Nanobody replacements against ribosomal protein bS16

The target is the bacterial small ribosomal subunit protein bS16: MLKIRLRRVGAKNQPSYRVVVADARSPRDGRFVETIGHYNPRTDPPTVVIRPERAIYWLGQGAQPTKTAKRLLERTGILDMFQQVKAGASLEEVLAAAKEAEAKRLAEEAAAAEEVEEEAAPVPPEELPIAELGLSPRVVKALEEAELATAGDLLNLLAKGDAELLAVPGFGGKALEEVKEALRQRGLIEG

The starting nanobody, numbered sequentially along its chain, is: QVQLVESGGGSVQAGGSLRLSCAASGSIPIIPTIGWFRQAPGKEREGVAALLLVYDSAYYADSVKGRFTVSLDNAKNTVYLQMNSLKPEDTALYYCAARVTQDPGVPLERLFSYWGQGTQVTVSA

The predicted pose of the binder on its target:
Amino acid sequence: MLKIRLRRVGAKNQPSYRVVVADARSPRDGRFVETIGHYNPRTDPPTVVIRPERAIYWLGQGAQPTKTAKRLLERTGILDMFQQVKAGASLEEVLAAAKEAEAKRLAEEAAAAEEVEEEAAPVPPEELPIAELGLSPRVVKALEEAELATAGDLLNLLAKGDAELLAVPGFGGKALEEVKEALRQRGLIEG
Amino acid sequence: QVQLVESGGGSVQAGGSLRLSCAASGSIPIIPTIGWFRQAPGKEREGVAALLLVYDSAYYADSVKGRFTVSLDNAKNTVYLQMNSLKPEDTALYYCAARVTQDPGVPLERLFSYWGQGTQVTVSA
């Protein structure tokens, strides 16, 4: 019976693993049929690489993944690909779809840099409600009682200096810094 | 860990060619994707090409299709970017980068974990 399992490599207290296909009768650190990937939990993000075509081939030959190897096969999407093959899709078609999905992710990375800048302002600052700034409820209540409804209202007062906000009843220096930090995190004032 | 070292940058006139190299080394025996990125002064960094190594496939941005070709030399563990018909707008600092995980839960901004220091390409009119 063939298994898909982890073979430990790496230094003491610095575990790293190869994902291997081996006979169940073989010692864990003995002979193996093929190395199909590797796993390093210590990197950020963790390194998880499994060759999809090789993994699907061995799963189709009846190789049984250990609990840990199965979780890696799930995280990489390879088990989903194998289920498609079991349901009748050709391996070539499944691999082609995976290539296309990967290419789309690469294209989205380039486009996301520009789209994030555009989407960072879906609502003009004059219209952003104060309640959506992440301020404490006490600060929100004080601003609402002073009839300040939007981030635009806050920006207008700050442009005149801090004294206008400090004059708001129940609004002190801590509340002023809370407002400034919330606006700064949204890119509405400089740092 | 993965180390990436770019080379092959330089100055060339428009219409010329350059070949960039990205030598990969380290303790990771399988790298699923190596990509080429560039950043011009005052612009955001952009992806230009990639090798999807576990799929034996390549990706090209529209701006470089037909002019740039990526390839692998397995014996040297080196990825090449062949740049032909260069234009002044191709002037940039060029980086190679490695994706070392296939986990689809990794955010796009963390997709490439290892970066080279870059090599300058300058295309004069």
């Amino acid at each position: 019976m063939l298994k898909i399992r982890l073979r430990r490599v790496g230094a003491k207290n610095q575990p790293s693993y190869r994902v291997v296909v081996a006979d169940a009768r073989s010692p864990r650190d003995g002979r193996f049929v093929e190395t199909i990937g590797h796993y390093n939990p210590r990197t950020d993000p963790p390194t998880v690489v499994i060759r999809p075509e090789r993994a699907i081939y061995w799963l189709g030959q009846g190789a049984q993944p250990t609990k840990t190897a199965k979780r890696l096969l799930e995280r990489t999407g390879i088990l989903d690909m194998f289920q498609q093959v079991k349901a009748g899709a050709s391996l070539e078609e499944v691999l082609a779809a995976a290539k296309e999905a990967e290419a789309k992710r690469l294209a989205e990375e380039a486009a996301a840099a520009e789209e994030v800048e555009e989407e960072a302002a879906p609502v003009p600052p004059e219209e952003l409600p104060i309640a959506e700034l992440g301020l404490s409820p006490r600060v929100v209540k004080a601003l609402e009682e002073a009839e300040l409804a939007t981030a635009g209202d806050l920006l207008n007062l700050l442009a005149k200096g801090d004294a206008e906000l400090l004059a708001v009843p129940g609004f002190g220096g801590k509340a002023l810094e809370e407002v400034k930090e919330a606006l700064r995190q949204r890119g509405l004032i400089e740092g | 860990q993965v180390q990436l070292v770019e080379s092959g940058g330089g100055s060339v006139q428009a219409g010329g060619s350059l070949r960039l190299s990205c030598a990969a080394s380290g303790s990771i025996p399988i790298i699923p994707t190596i990509g080429w990125f560039r950043q011009a002064p005052g612009k955001e960094r952009e992806g230009v090409a990639a090798l999807l190594l576990v799929y034996d496939s390549a990706y090209y941005a529209d701006s470089v299709k037909g002019r740039f070709t990526v390839s692998l030399d397995n014996a040297k563990n080196t990825v090449y970017l062949q740049m032909n018909s260069l234009k002044p707008e191709d002037t940039a600092l060029y980086y190679c980068a490695a994706r070392v995980t296939q986990d689809p839960g990794v955010p796009l901004e963390r997709l490439f974990s290892y970066w080279g220091q870059g090599t300058q390409v300058t295309v004069s009119a």

All structures and binding effects described here are inferred by computation, and none has been measured.

What does Tyr55→Gln + Leu108→Asn, in the binder's CDR2 and CDR3 loops, do to the starting design? The variant ranks far lower and is dropped. Tyr55 originally rests against target Pro52, Ala98 and Lys99, and Leu108 against target Glu108. With the amides in their place, no reliable binding arrangement is predicted. Loss of nonpolar surface is a plausible cause, at either position or both.

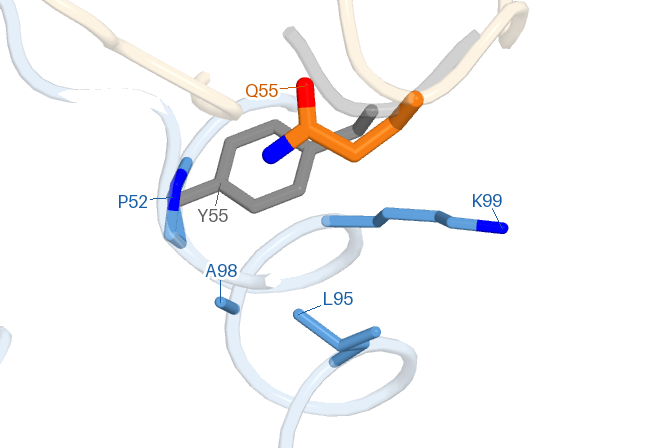
Tyr55→Gln laid onto the earlier design's pose, with the old side chain gray, the new one orange and target Pro52, Leu95, Ala98 and Lys99 blue. Dashes in these pictures mark polar contacts in a single prediction; the discussion ignores those that don't recur across predictions.

How does Thr33→Asn + Tyr59→Phe compare with the start? The modelled interaction gets weaker. In CDR1, Thr33 hydrogen-bonds to target Glu102, which asparagine only grazes. In CDR2, Tyr59 covers target Ala103 and Leu106, while phenylalanine keeps only Ala103. Both replacements are chemically mild, yet each loosens contact with the same target helix.

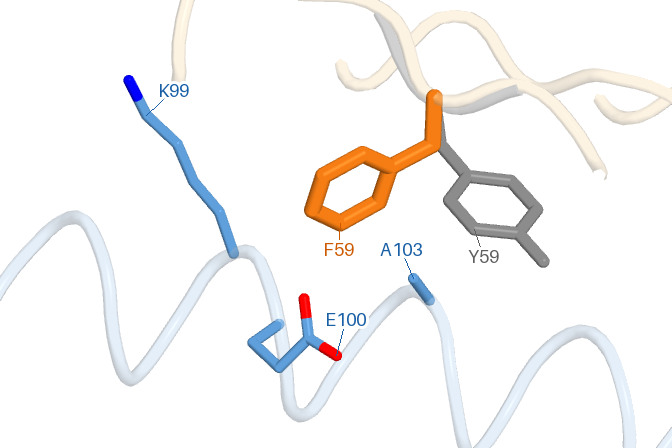
Tyr59→Phe near target Lys99, Glu100 and Ala103, with the old binder laid onto the new pose.

What happens with Thr101→Val alone, in CDR3? It ranks lower. Threonine hydrogen-bonds to the target backbone at Pro46 and Val48, whereas valine lies against target Pro45. The side chains are similar in shape, so the missing hydroxyl is the likely cause: exposed backbone favors a polar partner.

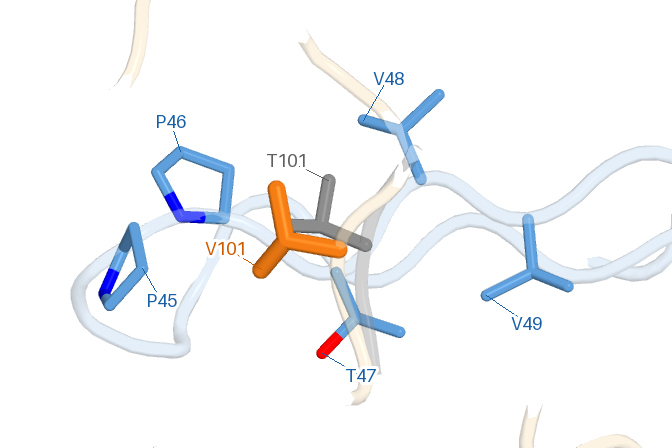
Thr101→Val beside the target stretch from Pro45 to Val49.

Where does Ala50→Arg, in CDR2, rank? It comes out about level, and the start remains the running best. Arginine leans on target Leu106, which alanine scarcely reaches. Binder Ser57 also gains a hydrogen bond to target Lys99, and binder Thr101 meets target Thr47. There seems to be room for a long side chain, though the added contacts bring no clear benefit.

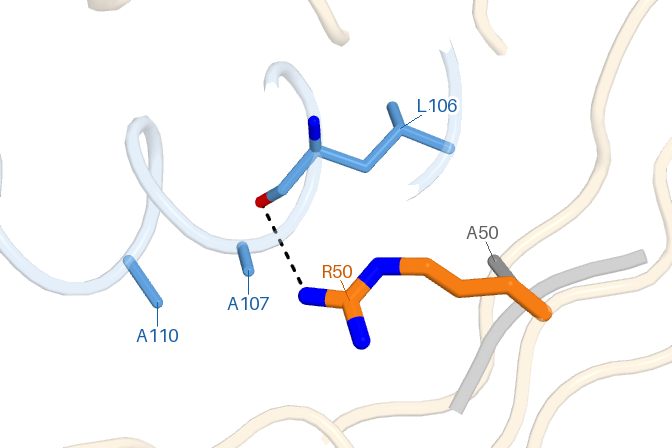
Ala50→Arg with target Leu106, Ala107 and Ala110.

What follows from Leu52→Ser + Tyr59→Lys, both in CDR2? This pair weakens the modelled interaction. Serine keeps leucine's contact with target Glu102 but loses Leu106, and lysine touches target Leu106 and Ala107 where tyrosine touched Ala103 and Leu106. Binder Phe112 also leaves target Leu106, although binder Ala50 moves in. Thinner cover of that leucine may contribute, as may binder Glu46 approaching the like-charged target Glu114.

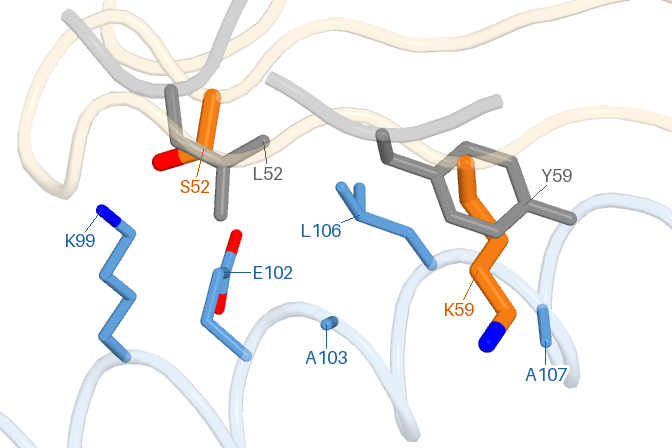
Leu52→Ser + Tyr59→Lys with target Lys99, Glu102, Ala103, Leu106 and Ala107.

How does the design respond to Ile30→Leu + Tyr55→Asn? It ranks far lower, and its position on the target becomes uncertain. Ile30 in CDR1 originally sits against target Gly37, Val49 and Arg51. Tyr55 has again given way to a small amide, which suggests that its ring matters, but leucine's different branching could also be at fault.

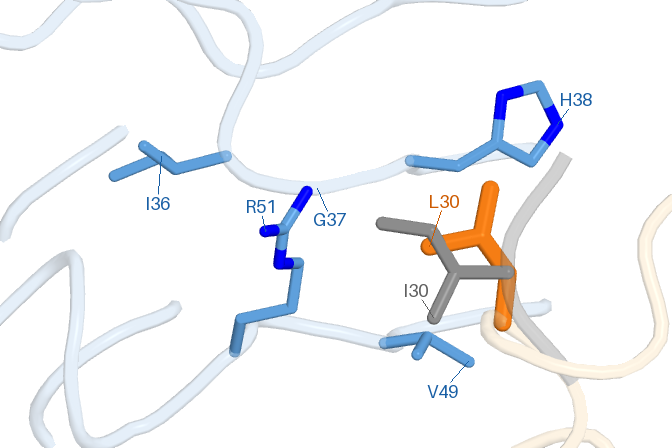
Ile30→Leu with target Ile36, Gly37, His38, Val49 and Arg51.

And if the pair is Tyr55→Asn + Gln102→Leu? The modelled interaction is far weaker, with no dependable complex to inspect. In the running best, Gln102 of CDR3 pairs its backbone with target Val48, touches Val49 and Thr76, and hydrogen-bonds to the backbone of Ile50. A leucine side chain cannot make that last bond. Losing Tyr55 is common to all the large drops so far, though it is never tested alone.

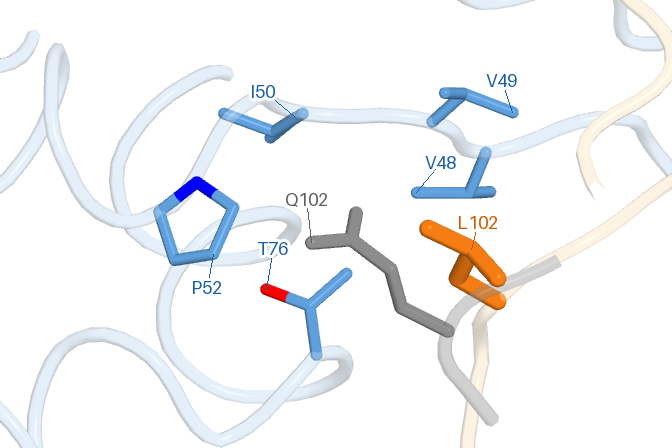
Gln102→Leu with target Val48, Val49, Ile50, Pro52 and Thr76.

What comes of Gly105→Asp + Glu109→Arg in the binder's CDR3? The variant ranks higher and becomes the running best. Neither original residue holds a lasting target contact, and nor does Asp105, but Arg109 reaches target Val116. Binder Thr101 and Pro104 also settle against target Thr47 and Arg75, respectively. A positive side chain may suit the target's glutamate-rich region around Val116, and replacing glycine may restrain the loop, but these effects cannot be separated.

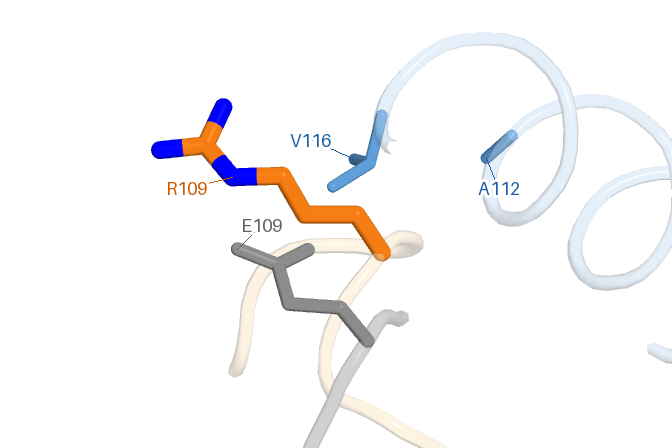
Binder Glu109→Arg with target Ala112 and Val116.

On this new background, what does Asp56→Gly + Arg99→Glu do? The modelled interaction gets weaker. Glycine gives up the salt bridge from CDR2 Asp56 to target Arg51. In CDR3, Arg99 bridges to target Glu102, and glutamate puts a like charge there instead. Relieving the closeness of Arg99 to target Arg105 apparently does not make up for these changes.

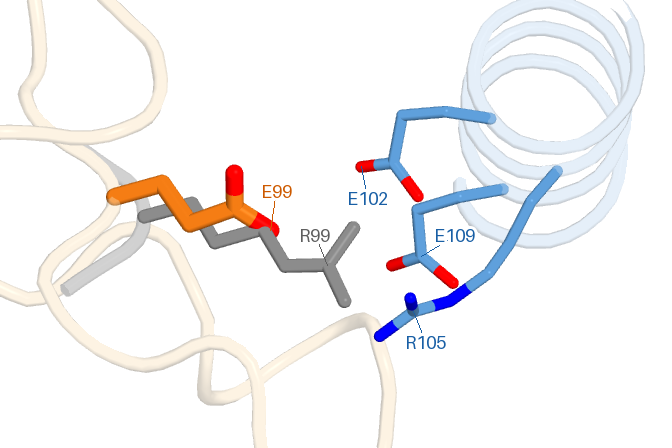
Arg99→Glu with target Glu102, Arg105 and Glu109.

How does Thr33→Ile + Leu108→Phe fare? It ranks below the running best. Isoleucine touches target Glu102 and Leu106 but cannot keep threonine's hydrogen bond to Glu102. Phenylalanine extends leucine's contact with target Glu108 to Arg105, Glu109 and Ala112, while the recently gained contacts with target Thr47 and Arg75 disappear. More nonpolar surface against mostly charged residues may be a poor exchange for a hydrogen bond.

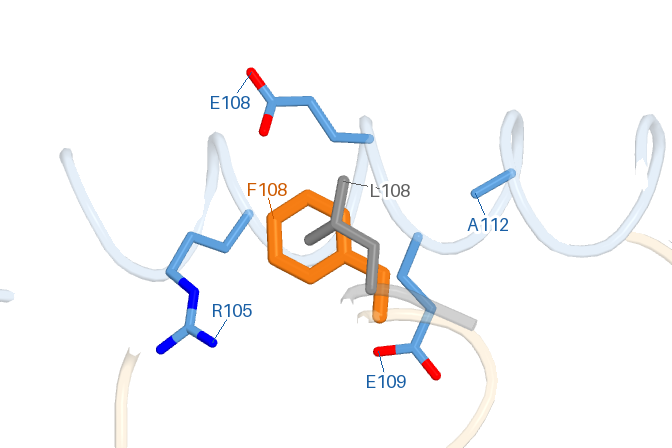
Leu108→Phe with target Arg105, Glu108, Glu109 and Ala112.

What is the effect of Leu52→Thr + Leu111→His? The result is a weaker modelled interaction. Binder position 52 touches target Glu102 either way. Leu111 in CDR3 spans target Arg105 and Glu109, but histidine retains only Glu109. Binder Thr101 also loses its hydrogen bond to the backbone of target Val48, so a broader disturbance of CDR3 may be involved.

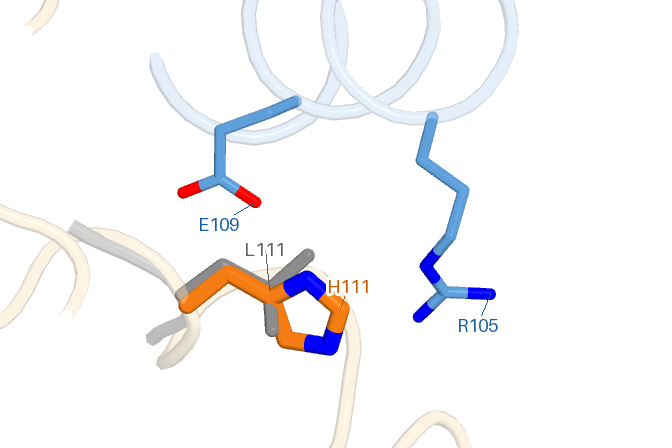
Leu111→His with target Arg105 and Glu109.

Does Pro104→Tyr, in CDR3, change the ranking? It stays about the same, and proline is kept. Proline rests on target Arg75. Tyrosine pairs with that residue through the backbone, touches target Thr76, Gly77 and Arg105, and hydrogen-bonds to Arg105. The contacts do not explain why this richer set brings no gain.

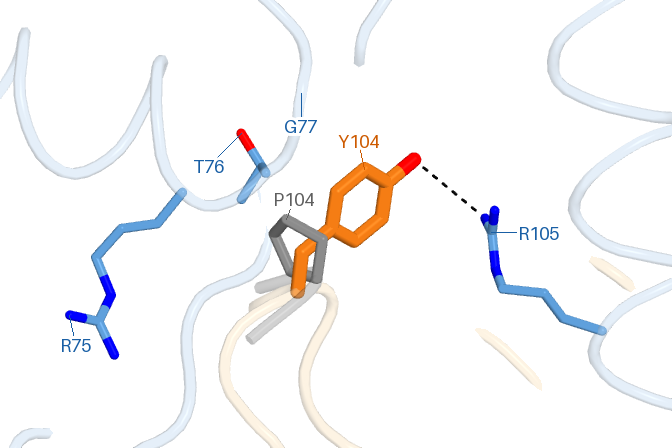
Pro104→Tyr with target Arg75, Thr76, Gly77 and Arg105.

What about Ser57→Glu + Leu111→Lys? The variant ranks far lower and cannot be placed reliably on the target. Beforehand, Ser57 in CDR2 touches target Lys99, and Leu111 lies across target Arg105 and Glu109. Lysine might be repelled by Arg105, or glutamate might fit poorly at position 57, but without a trustworthy structure both ideas are conjecture.

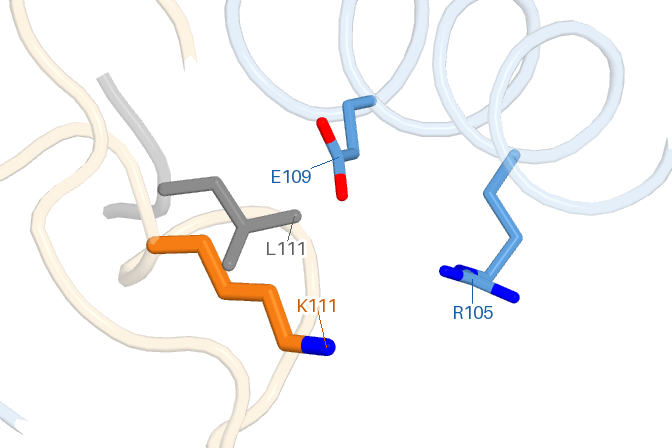
Leu111→Lys with target Arg105 and Glu109.

Where does Ala50→Tyr + Gln102→His leave the modelled interaction? It gets weaker. Tyrosine touches target Leu106, as alanine now does. Histidine preserves the backbone pairing with target Val48 but loses glutamine's contacts with Val49 and Thr76 and its bond to Ile50. Binder Thr33 and Tyr59 also let go of target Glu102 and Leu106, respectively, so either new ring could be responsible.

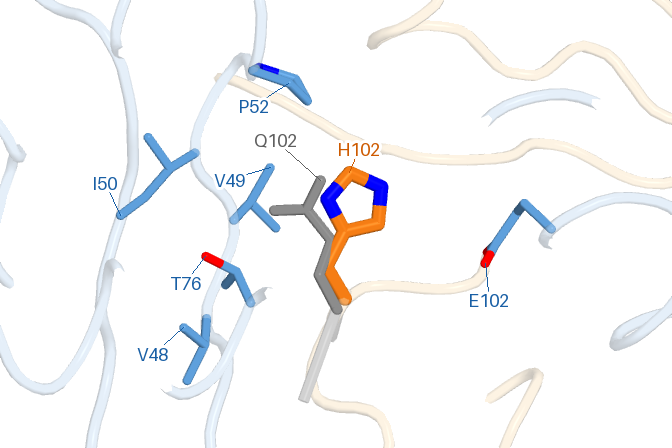
Gln102→His with target Val48, Val49, Ile50, Pro52, Thr76 and Glu102.

How does Ser57→Asp + Pro107→Ser compare with the running best? The modelled interaction gets stronger, and both replacements are carried forward. Aspartate keeps serine's contact with target Lys99 and adds a salt bridge to it, although binder Arg110 loses its bridge to target Asp44. Position 107 in CDR3 has no persistent target contact before or after. The new charge pairing is an attractive explanation, but a change in loop flexibility could contribute too.

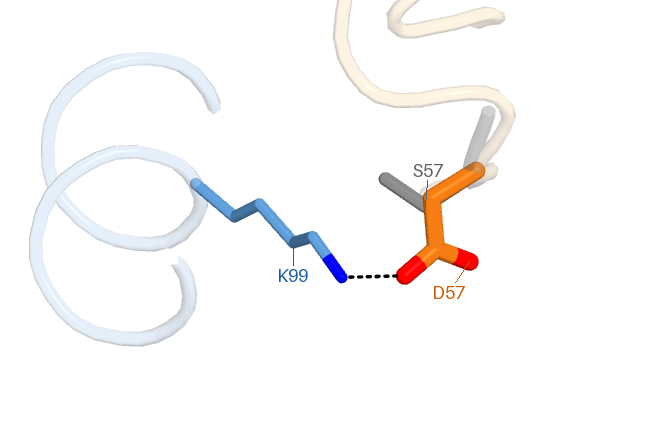
Ser57→Asp with target Lys99.

What does Pro32→Val do in CDR1? It ranks far higher and becomes the running best. Both residues touch target Val49, so the visible gains lie elsewhere. Target Arg51 gains a hydrogen bond with the backbone of binder Leu53 and a salt bridge with binder Asp56. Binder Val100 pairs backbones with target Val48, while binder Thr101 loses its bond there. Removing proline's backbone constraint plausibly lets the neighboring loops seat better.

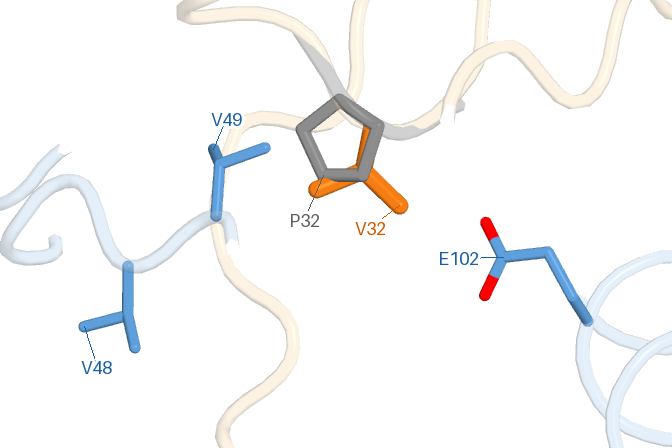
Pro32→Val with target Val48, Val49 and Glu102.

What happens when Ser107→Pro restores the original residue? The variant ranks lower, so serine stays. Neither residue steadily touches the target, but binder Arg110 loses a salt bridge to target Glu109, and binder Asp103 and Leu111 lose packing against target Arg75 and Glu108, despite new contacts from other residues. This isolates a benefit of Ser107, perhaps through loop shape, and cautions against crediting the earlier gain wholly to Asp57.

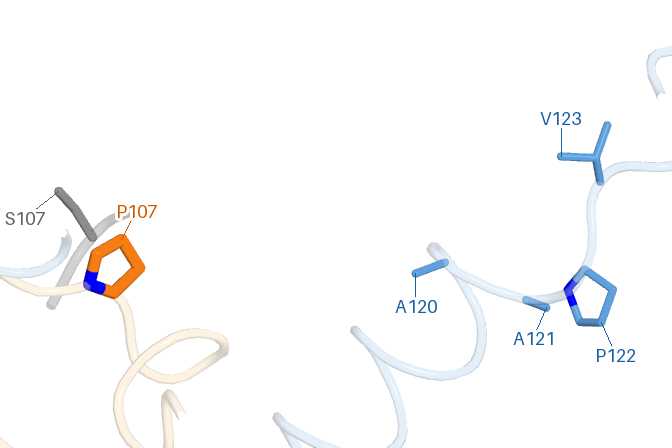
Ser107→Pro with target Ala120, Ala121, Pro122 and Val123.

The overall best design carries Pro32→Val + Ser57→Asp + Gly105→Asp + Pro107→Ser + Glu109→Arg. It ranks far higher than the start, and its interface is predicted with confidence. Its sequence is: QVQLVESGGGSVQAGGSLRLSCAASGSIPIIVTIGWFRQAPGKEREGVAALLLVYDDAYYADSVKGRFTVSLDNAKNTVYLQMNSLKPEDTALYYCAARVTQDPDVSLRRLFSYWGQGTQVTVSA

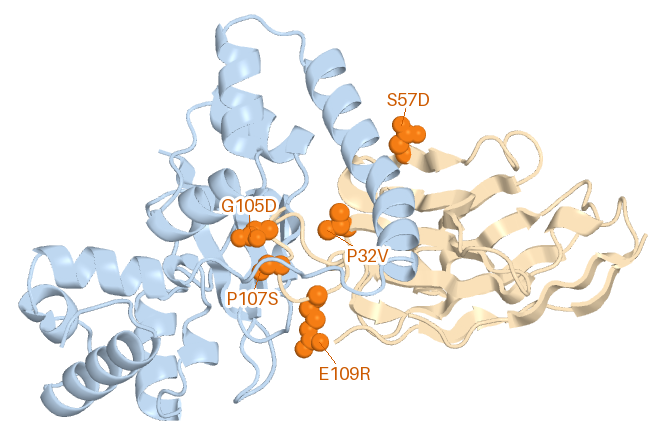
The whole final complex, with the target pale blue, the binder pale orange and side chains that differ from the start as orange spheres.

The predictions favor a binder that engages both the target strand around Val48 and the helix running through Lys99 to Glu109. Along the strand and the loop before it, they favor backbone pairing by binder Val100 and Gln102, side chains at 101 and 102 that can hydrogen-bond to target backbone, and valine over proline at 32. Along the helix, they favor aromatic or nonpolar binder residues such as Tyr55, Tyr59, Leu111 and Phe112, with the hydroxyl of Thr33 meeting target Glu102.

Complementary charges complete the favored interface: binder Asp56, Asp57 and Asp103 face target Arg51, Lys99 and Arg75, while binder Arg99 and Arg110 face target Glu102 and Glu109. Binder Asp105 and Arg109 are supported only as a pair.

Single replacements argue against proline at binder positions 32 and 107 and valine at 101. Paired ones, less decisively, argue against small amides at 55, polar residues at 52 or 111, and charge reversal at 99. Extra bulk at 50, 104 or 108 brings no predicted advantage in the variants tried, even where it adds contacts.